Engineer: The target is a peptidase C1A papain C-terminal domain-containing protein from Curculionidae.

Target sequence: MNKSDAFAIENSGESYVDIAEADEKGLELAIATLGPVAAAIDASKDGFQFYSDGIYYDPDCGRTQAEMNHAVLVVGYGQEPNGQKYWLVKNSYGPQWGIGGYVRMAKDANNHCGIANEASYPLV

Starting binder: MKKRKAFLRDFGTGTHEEVDPDDVPVTDDNLLDSVSYERNGVDVDIYLLRSDDPDKLFALIVLESDN

Co-folded model of the target and the binder:
């Protein structure tokens, strides 16, 4: 694979960029430079369904494409004062769920819940 | 006159397909969530859609510009 594919500019749709599978650095760059990204995750664990605050991490969360079962919007990322990094994710369970409808999902934690598996964005 | 371009992302296959946005309905019954933003003069709308098959996840990305 050449260097252009490694930087996550894949011409699969000519006006569209696929981020390489499981490439959280590529996802971070896309969020920082282009904007929100559609993604798929494993949302099957009880900790996700009953999430209320903090950084969501479940070591049993699926990371493979076959385990992805829920679509979300990745709208940002950040780091808490203790150094823990997170993706800011908009969920579709309404504003009463999580933090005003958002979840902070563990970032740079070995593609937790498959967050970087299917991310893609328009080339604008 | 506005120009529109759209892509349908199929999360199950990992593929993208350029589509006519008028051929992919976005309704109260199929819309899971959406976000809208503007970048470089292009309006971007991302719709997360359910399908008739609950195991199939899709995103419709619509780009619109005034040129």
């Amino acid at each position: 694979m050449n260097k252009s594919d490694a930087f996550a500019i894949e011409n699969s749709g000519e006006s569209y960029v696929d981020i390489a599978e499981a490439d959280e650095k590529g996802l971070e760059l896309a969020i920082a430079t282009l904007g929100p990204v559609a993604a798929a995750i494993d949302a099957s664990k009880d900790g996700f369904q009953f999430y209320s605050d903090g950084i969501y991490y479940d070591p049993d969360c699926g990371r493979t494409q076959a385990e992805m079962n829920h679509a979300v919007l990745v709208v940002g990322y950040g780091q808490e004062p203790n150094g823990q990094k997170y993706w800011l994710v908009k969920n579709s369970y309404g504003p009463q769920w999580g933090i005003g409808g958002y979840v902070r999902m563990a970032k740079d934690a070995n593609n937790h819940c498959g967050i970087a598996n299917e991310a893609s964005y328009p080339l604008v | 006159m506005k120009k529109r371009k759209a892509f349908l992302r199929d999360f199950g296959t990992g593929t993208h397909e350029e589509v006519d946005p008028d051929d992919v309905p976005v309704t109260d019954d199929n819309l899971l969530d959406s976000v809208s933003y503007e970048r470089n003069g292009v309006d971007v709308d991302i719709y997360l859609l359910r399908s008739d098959d609950p195991d199939k996840l899709f995103a419709l990305i619509v780009l619109e510009s005034d040129n």

All structures and effects on binding here are computed predictions, not laboratory measurements.

The first trial is R9F/F11L. On binder strand 1, Arg9 forms salt bridges with target Asp18 and Glu118, while the binder's loop residue Phe11 covers target Ala38, Ala39, Ala40 and Glu118. What happens?

Analyst: Computed binding stays about level, so the starting design remains the reference, the design each trial builds on. Phe9 trades the salt bridges for contact with target Tyr16 and Ser120, and Leu11 reaches only Ala38 and Ala39. The new aromatic packing may offset the losses.

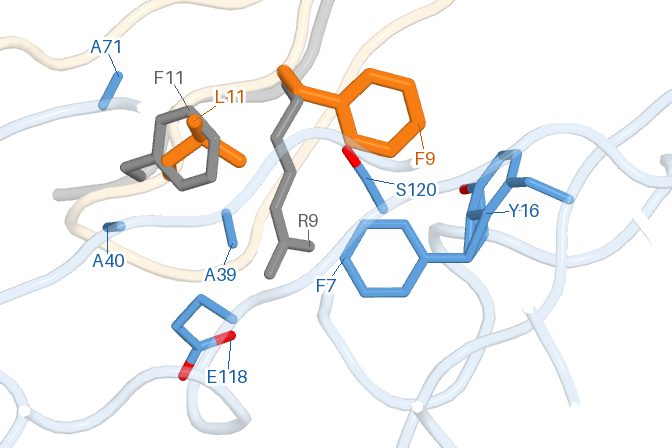
R9F/F11L beside target Phe7, Tyr16, Ala39, Ala40, Glu118 and Ser120, with old side chains gray, new ones orange and target residues blue. Throughout, dashed lines are the polar contacts of just the one model drawn; the text counts only contacts that most of the models share.

Engineer: What about Y37L/L57I? Tyr37, on binder strand 3, lies against target Gly35 and Pro36 and hydrogen-bonds to the Pro36 backbone. Binder Leu57, on strand 5, meets target Asn69, His70 and Ala71.

Analyst: The pair is predicted to impair binding severely. The binder cannot be placed reliably, so there are no new contacts to interpret. Losing tyrosine's ring and hydroxyl could matter, as could isoleucine's different branching.

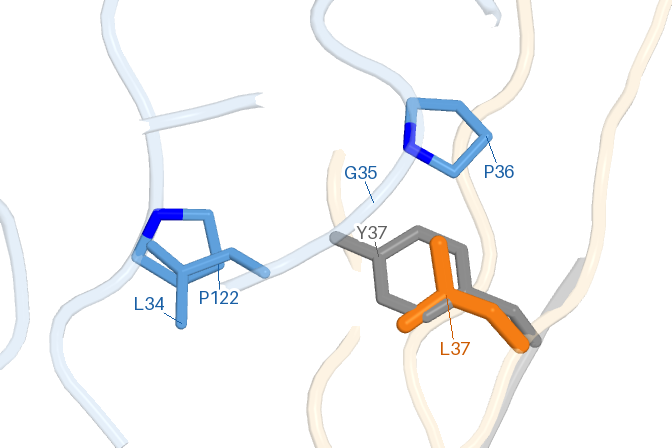
Y37L with target Leu34, Gly35, Pro36 and Pro122.

Engineer: K5N/L57M changes the same leucine, along with binder Lys5, which hydrogen-bonds from strand 1 to target Ser15. How does it fare?

Analyst: It is predicted to be harmless, with no gain, and the reference stays. Asn5 has no lasting target contact, while Met57 keeps the leucine's partners. This suggests that the Ser15 bond is dispensable and that a flexible hydrophobic chain can serve at 57.

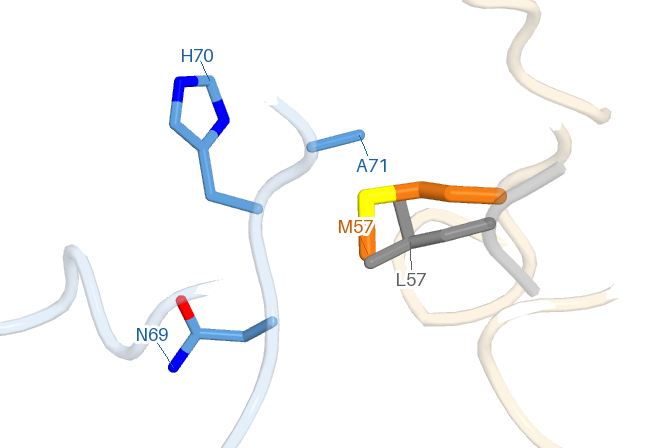
L57M with target Asn69, His70 and Ala71.

Engineer: And R39N/L48M? Binder Arg39, on strand 3, hydrogen-bonds to the backbone of target Thr33 and touches Leu34 and Val124. Binder Leu48, on strand 4, rests on the target strand at Ala71, Val72 and Leu73.

Analyst: This design is less likely to bind, by the model, and its placement is too uncertain to give contacts. Asparagine may lack arginine's reach, or methionine may fit the hydrophobic strand less well.

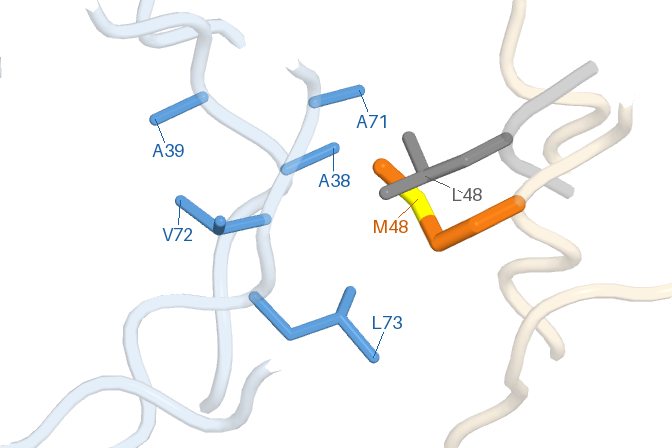
L48M with target Ala38, Ala39, Ala71, Val72 and Leu73.

Engineer: R9K/I61V alters the binder arginine paired with target Asp18 and Glu118, plus Ile61 on strand 5, which contacts target Tyr16 and Pro122. What is the result?

Analyst: Computed binding goes up, and this becomes the reference. Lys9 keeps the salt bridges and the bond to the Glu118 backbone, and also lies along target Tyr16 and Ser120. Val61 retains the isoleucine's partners. Lysine may fit more snugly with the same charge, but either change could be responsible.

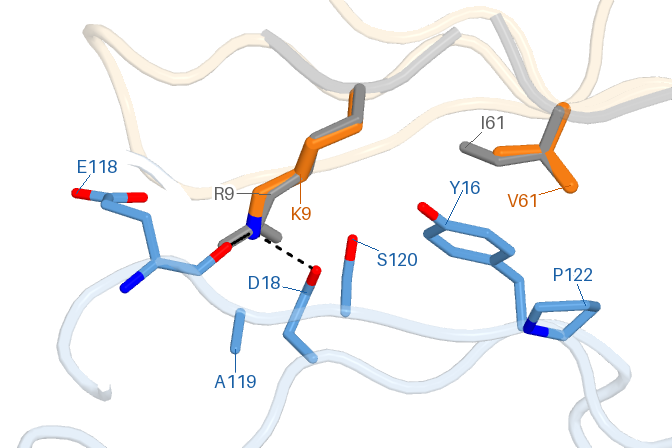
R9K/I61V with target Tyr16, Asp18, Glu118, Ser120 and Pro122.

Engineer: What does L57T/L63R do? Both are on binder strand 5, where Leu57 spans target Asn69 to Ala71 and Leu63 touches target Pro122.

Analyst: It is expected to hurt. Arg63 keeps Pro122 and adds a hydrogen bond to the backbone of target Leu123, but Thr57 reaches only Ala71, and binder Asn40 loses its bond to target Val124. The shorter, more polar threonine may give up more than arginine adds.

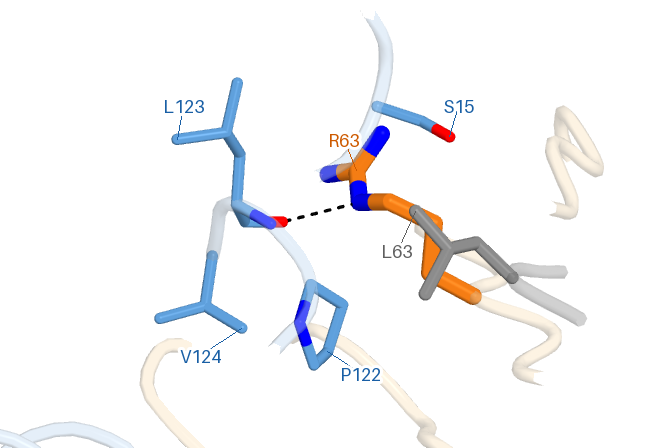
L63R with target Ser15, Pro122, Leu123 and Val124.

Engineer: How about F7E/F11W? Binder Phe7, on strand 1, leans on target Ser15 and Tyr16. Binder Phe11 now touches target Ala71 as well as Ala38 to Ala40 and Glu118.

Analyst: Computed binding goes down sharply. Trp11 keeps those partners and hydrogen-bonds to the Glu118 backbone, but Glu7 only grazes Ser15 and Tyr16, and binder Lys9 loses its salt bridge to target Asp18. A carboxylate is probably a poor substitute for a ring beside Tyr16, though tryptophan's bulk may contribute.

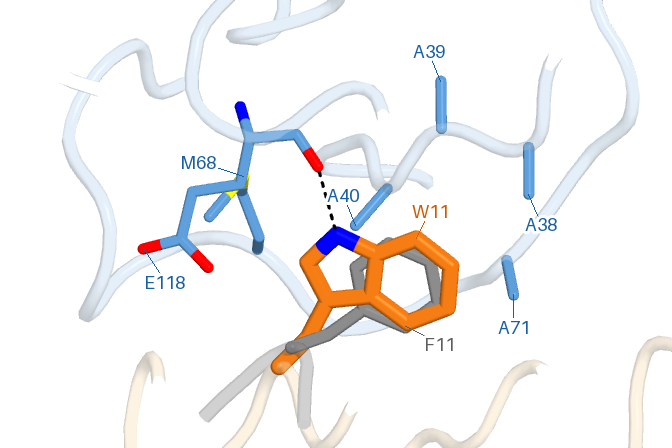
F11W with target Ala38, Ala39, Ala40, Met68, Ala71 and Glu118.

Engineer: F7S/G14K replaces that same Phe7 and binder Gly14, which sits on strand 2 just within reach of target Asp18, Gln65 and Glu118. Which way does it go?

Analyst: It is predicted to impair binding. Lys14 gains a salt bridge to target Glu21 and a hydrogen bond to the Asn117 backbone. Ser7 bonds to target Tyr16 through its own backbone but loses Ser15. These polar links, which compete with water, may not repay the loss of the ring.

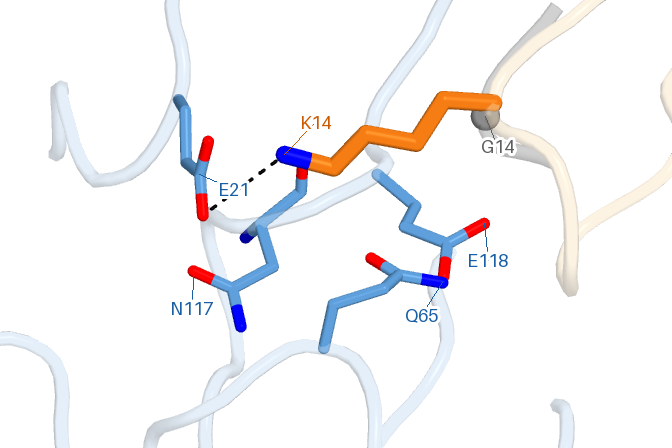
G14K with target Glu21, Gln65, Asn117 and Glu118.

Engineer: And F7I/F11Y, changing the binder rings that face target Ser15 and Tyr16 and the target's alanine patch?

Analyst: That is predicted to be harmful. Ile7 touches only Tyr16, Tyr11 loses target Ala38, and binder Lys9 no longer bonds to the target's Glu118 backbone. Isoleucine may cover less surface than a flat ring, and a hydroxyl may sit poorly among alanines.

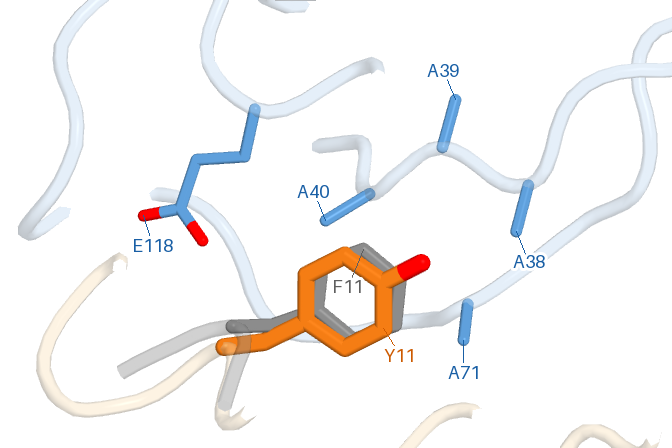
F11Y with target Ala38, Ala39, Ala40, Ala71 and Glu118.

Engineer: What does F11Q do alone, replacing the binder ring over those alanines and Glu118?

Analyst: Computed binding goes down. Gln11 touches target Ala38 and hydrogen-bonds to the Ala39 backbone, but gives up Ala40, Ala71 and Glu118. As this change is isolated, it points to hydrophobic coverage being worth more here than a hydrogen bond.

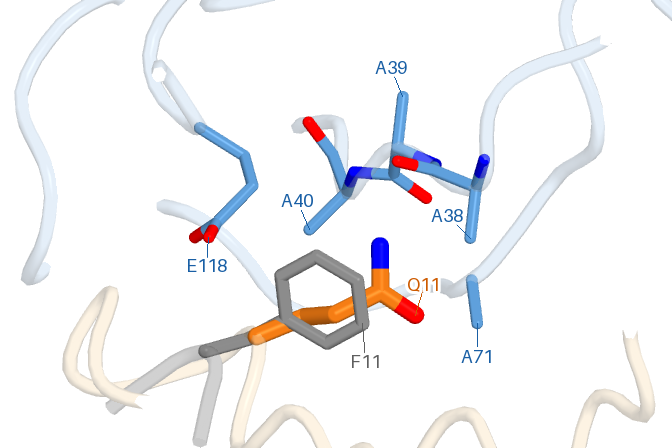
F11Q with target Ala38, Ala39, Ala40, Ala71 and Glu118.

Engineer: Next is D10K/G14L. Binder Asp10, on strand 1, only brushes target Glu118, and Gly14 is similarly marginal near target Asp18, Gln65 and Glu118. What follows?

Analyst: The pair is expected to hurt. Lys10 still hardly reaches Glu118 and forms no salt bridge. Leu14 settles against Gln65 and Glu118, while binder Lys9 slips off target Ser120. The contacts do not clearly explain the decline.

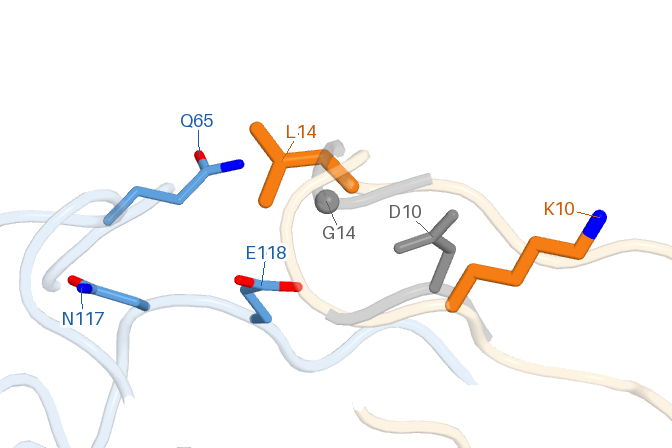
D10K/G14L with target Gln65, Asn117 and Glu118.

Engineer: What about F11A/R39E, changing the binder's ring on the alanine patch and its arginine beside target Thr33, Leu34 and Val124?

Analyst: This design is much less likely to bind, by the model, and the binder shifts position. Ala11 leaves the alanines, touching target Glu118 and bonding through its backbone to Gln65. Glu39 keeps only Val124, and binder Lys9 loses its salt bridge to target Asp18. Weakening separate anchors together plausibly lets the binder slide.

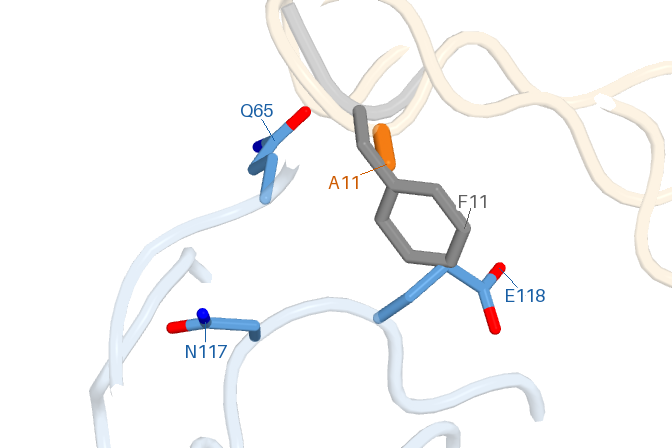
F11A with target Gln65, Asn117 and Glu118, the old binder overlaid on the new pose.

Engineer: In L48I/P54G, binder Leu48 starts against target Ala71, Val72 and Leu73, while Pro54 sits in a binder loop without stable target contact. What is predicted?

Analyst: It is predicted to improve binding, and both changes join R9K/I61V in the reference. Ile48 touches Ala71 and Leu73, and Gly54 has no stable contact either. No added contact explains the gain. Isoleucine's preference for strands or glycine's freedom in a loop might help the binder's own shape.

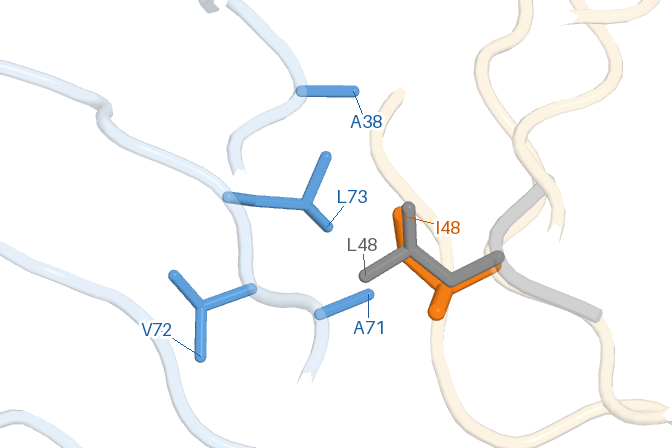
L48I with target Ala38, Ala71, Val72 and Leu73.

Engineer: And K9E/R39I? Binder Lys9 now pairs with target Asp18 and contacts Glu118 and Ser120. Binder Arg39 still bonds to the backbone of target Thr33.

Analyst: Computed binding falls. Glu9 hydrogen-bonds to Ser120 but brings negative charge close to Asp18 and Glu118. Ile39 touches target Leu34 and Val124 without the Thr33 bond, and binder Asn40 lets go of Val124. Repulsion is a likely cause, though the losses around position 39 may share the blame.

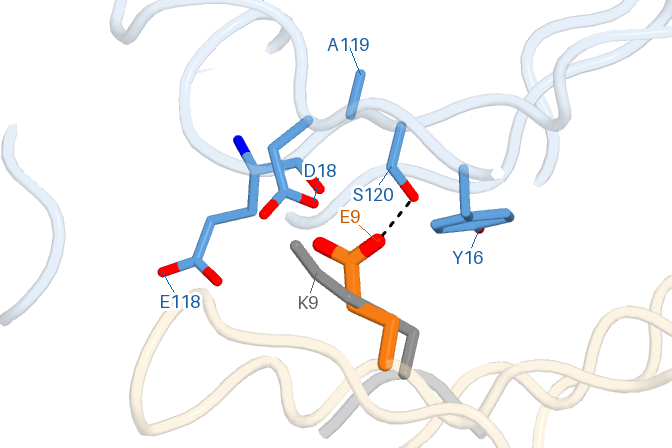
K9E with target Tyr16, Asp18, Glu118 and Ser120.

Engineer: What about A59E? Ala59, on binder strand 5, scarcely reaches target Ala38.

Analyst: It is expected to help, and it is carried into the reference. Glu59 lies against Ala38 and hydrogen-bonds to target Tyr16. Binder Lys9 gains a bond to target Ser120 while losing its Asp18 salt bridge. The longer side chain probably fills unused space and offers the tyrosine a polar partner.

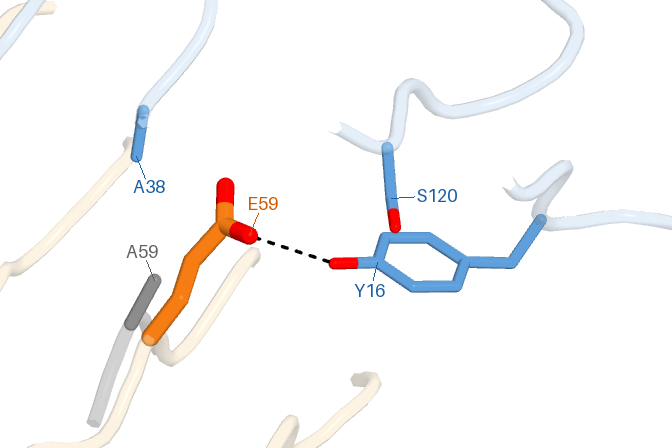
A59E with target Tyr16, Ala38 and Ser120.

Engineer: F7L/E59P replaces that glutamate and the binder ring against target Ser15 and Tyr16. How does it compare?

Analyst: It is predicted to be very harmful. Leu7 touches target Tyr16 and Pro122 but leaves Ser15. Pro59 keeps Ala38 without the Tyr16 bond. Proline also lacks the backbone NH used in strand pairing, so it may distort the sheet, though its effect is not separated from leucine's.

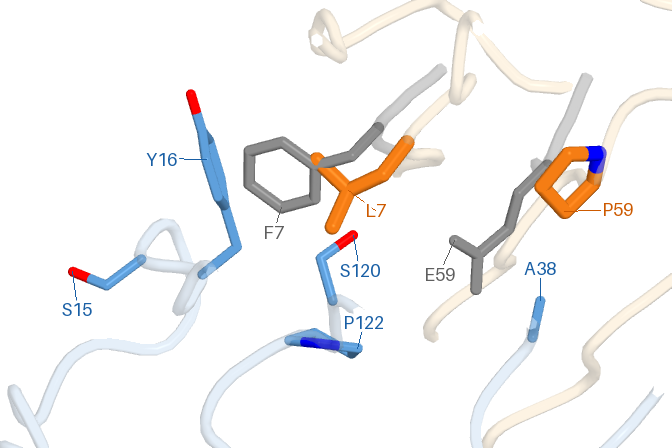
F7L/E59P with target Ser15, Tyr16, Ala38, Ser120 and Pro122.

Engineer: And L32S/S65Y? Binder Leu32, on strand 3, skims target Ser92, and binder Ser65, on strand 5, has no regular partner.

Analyst: Computed binding drops steeply. Ser32 hydrogen-bonds to Ser92 and Tyr65 meets target Val124, while binder Tyr37 loses target Leu34. That hardly explains so large a fall, and the cost may lie within the binder's fold.

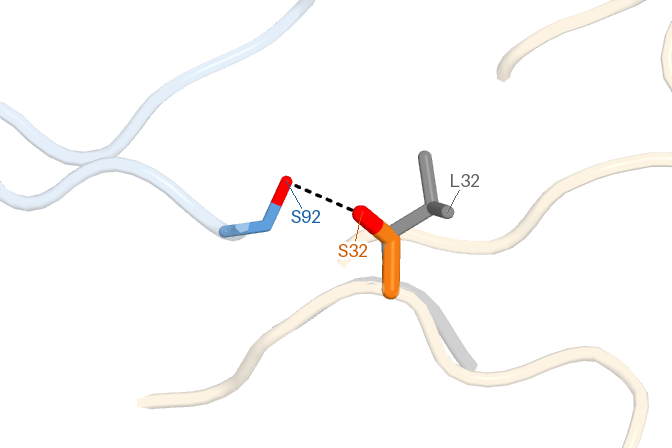
L32S with target Ser92.

Engineer: What does N40Q/L57A do? Asn40, in a binder loop, touches target Val124 and bonds to its backbone. Binder Leu57 currently rests on target His70.

Analyst: It is expected to hurt badly. Gln40 makes only glancing contact with Val124, as Ala57 does with target Ala71. Binder Lys9 and Phe11 also lose their packing against target Glu118. Glutamine may be too long for the backbone bond, and alanine too small to replace leucine.

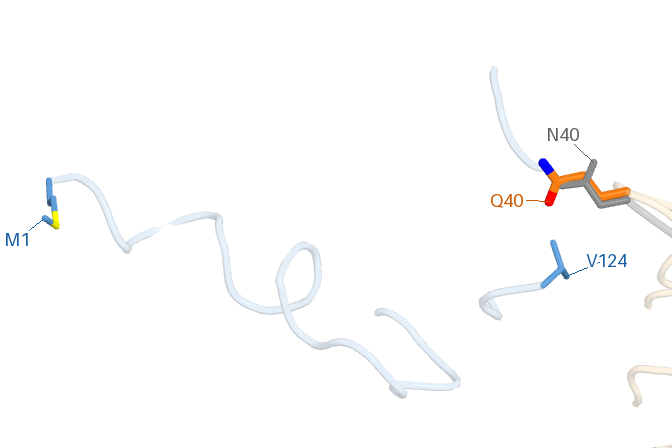
N40Q with target Met1 and Val124.

Engineer: How about V42W/E59L? Binder Val42, on strand 4, touches target Val124, and Glu59 engages target Tyr16 and Ala38.

Analyst: This design is far less likely to bind, by the model. Trp42 still meets Val124 and Leu59 still meets Ala38, but the Tyr16 hydrogen bond disappears. Binder Phe11 loses Ala38, and binder Val61 loses Tyr16. This fits a role for glutamate's polar tip, although tryptophan's bulk could also disturb the fit.

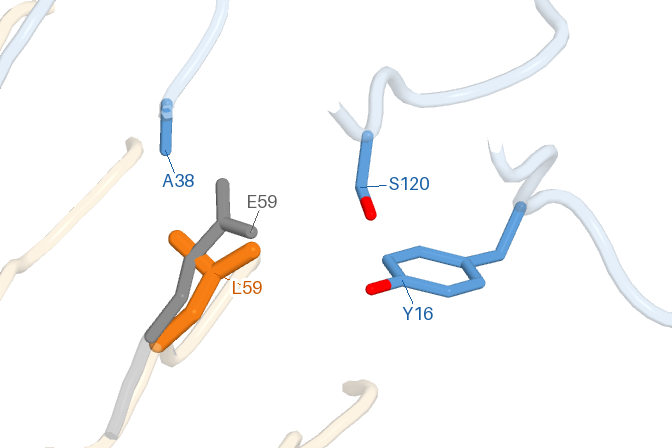
E59L with target Tyr16, Ala38 and Ser120.

Engineer: Which design is best overall?

Analyst: The reference carrying R9K/L48I/P54G/A59E/I61V, which the model finds far more likely to bind than the start, with a confidently predicted interface.

Its sequence is: MKKRKAFLKDFGTGTHEEVDPDDVPVTDDNLLDSVSYERNGVDVDIYILRSDDGDKLFELVVLESDN

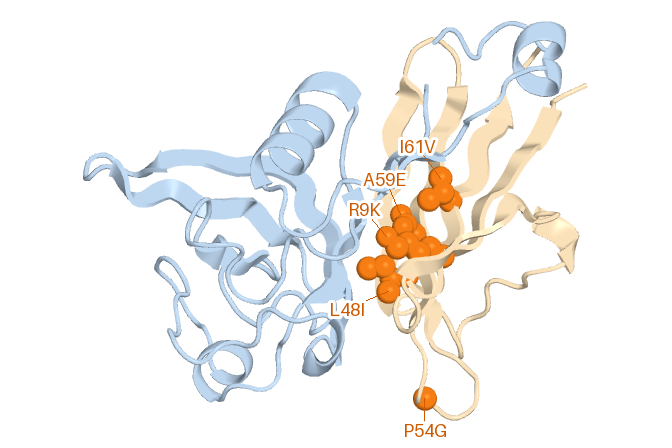
The final complex, with the target pale blue, the binder pale orange and side chains that differ from the start as orange spheres.

Engineer: So what does this target want from a binder?

Analyst: The predictions favor a hydrophobic sheet face with well-placed polar groups. Binder Phe7 lies against target Ser15 and Tyr16, and Phe11 covers the target's alanine patch, where leucine is tolerated in one pairing. Medium-sized hydrophobic side chains suit binder position 48 against target Ala71 to Leu73, position 57 against His70, and positions 61 and 63 against Pro122.

Among polar groups, the clearest support is for binder Glu59 bonding to target Tyr16. Lysine suits binder position 9 near target Asp18 and Glu118, though its salt bridges appear optional. The predictions also favor keeping binder Tyr37 on target Pro36, and binder Arg39 and Asn40 bonded to the target backbone at Thr33 and Val124.

They disfavor small or polar replacements at binder positions 11 and 57, losing the ring at 7 or 37, negative charge at 9, and proline or leucine at 59. Most of that evidence comes from paired changes, so individual blame is tentative. An added hydrogen bond is not expected to help much when it costs existing packing.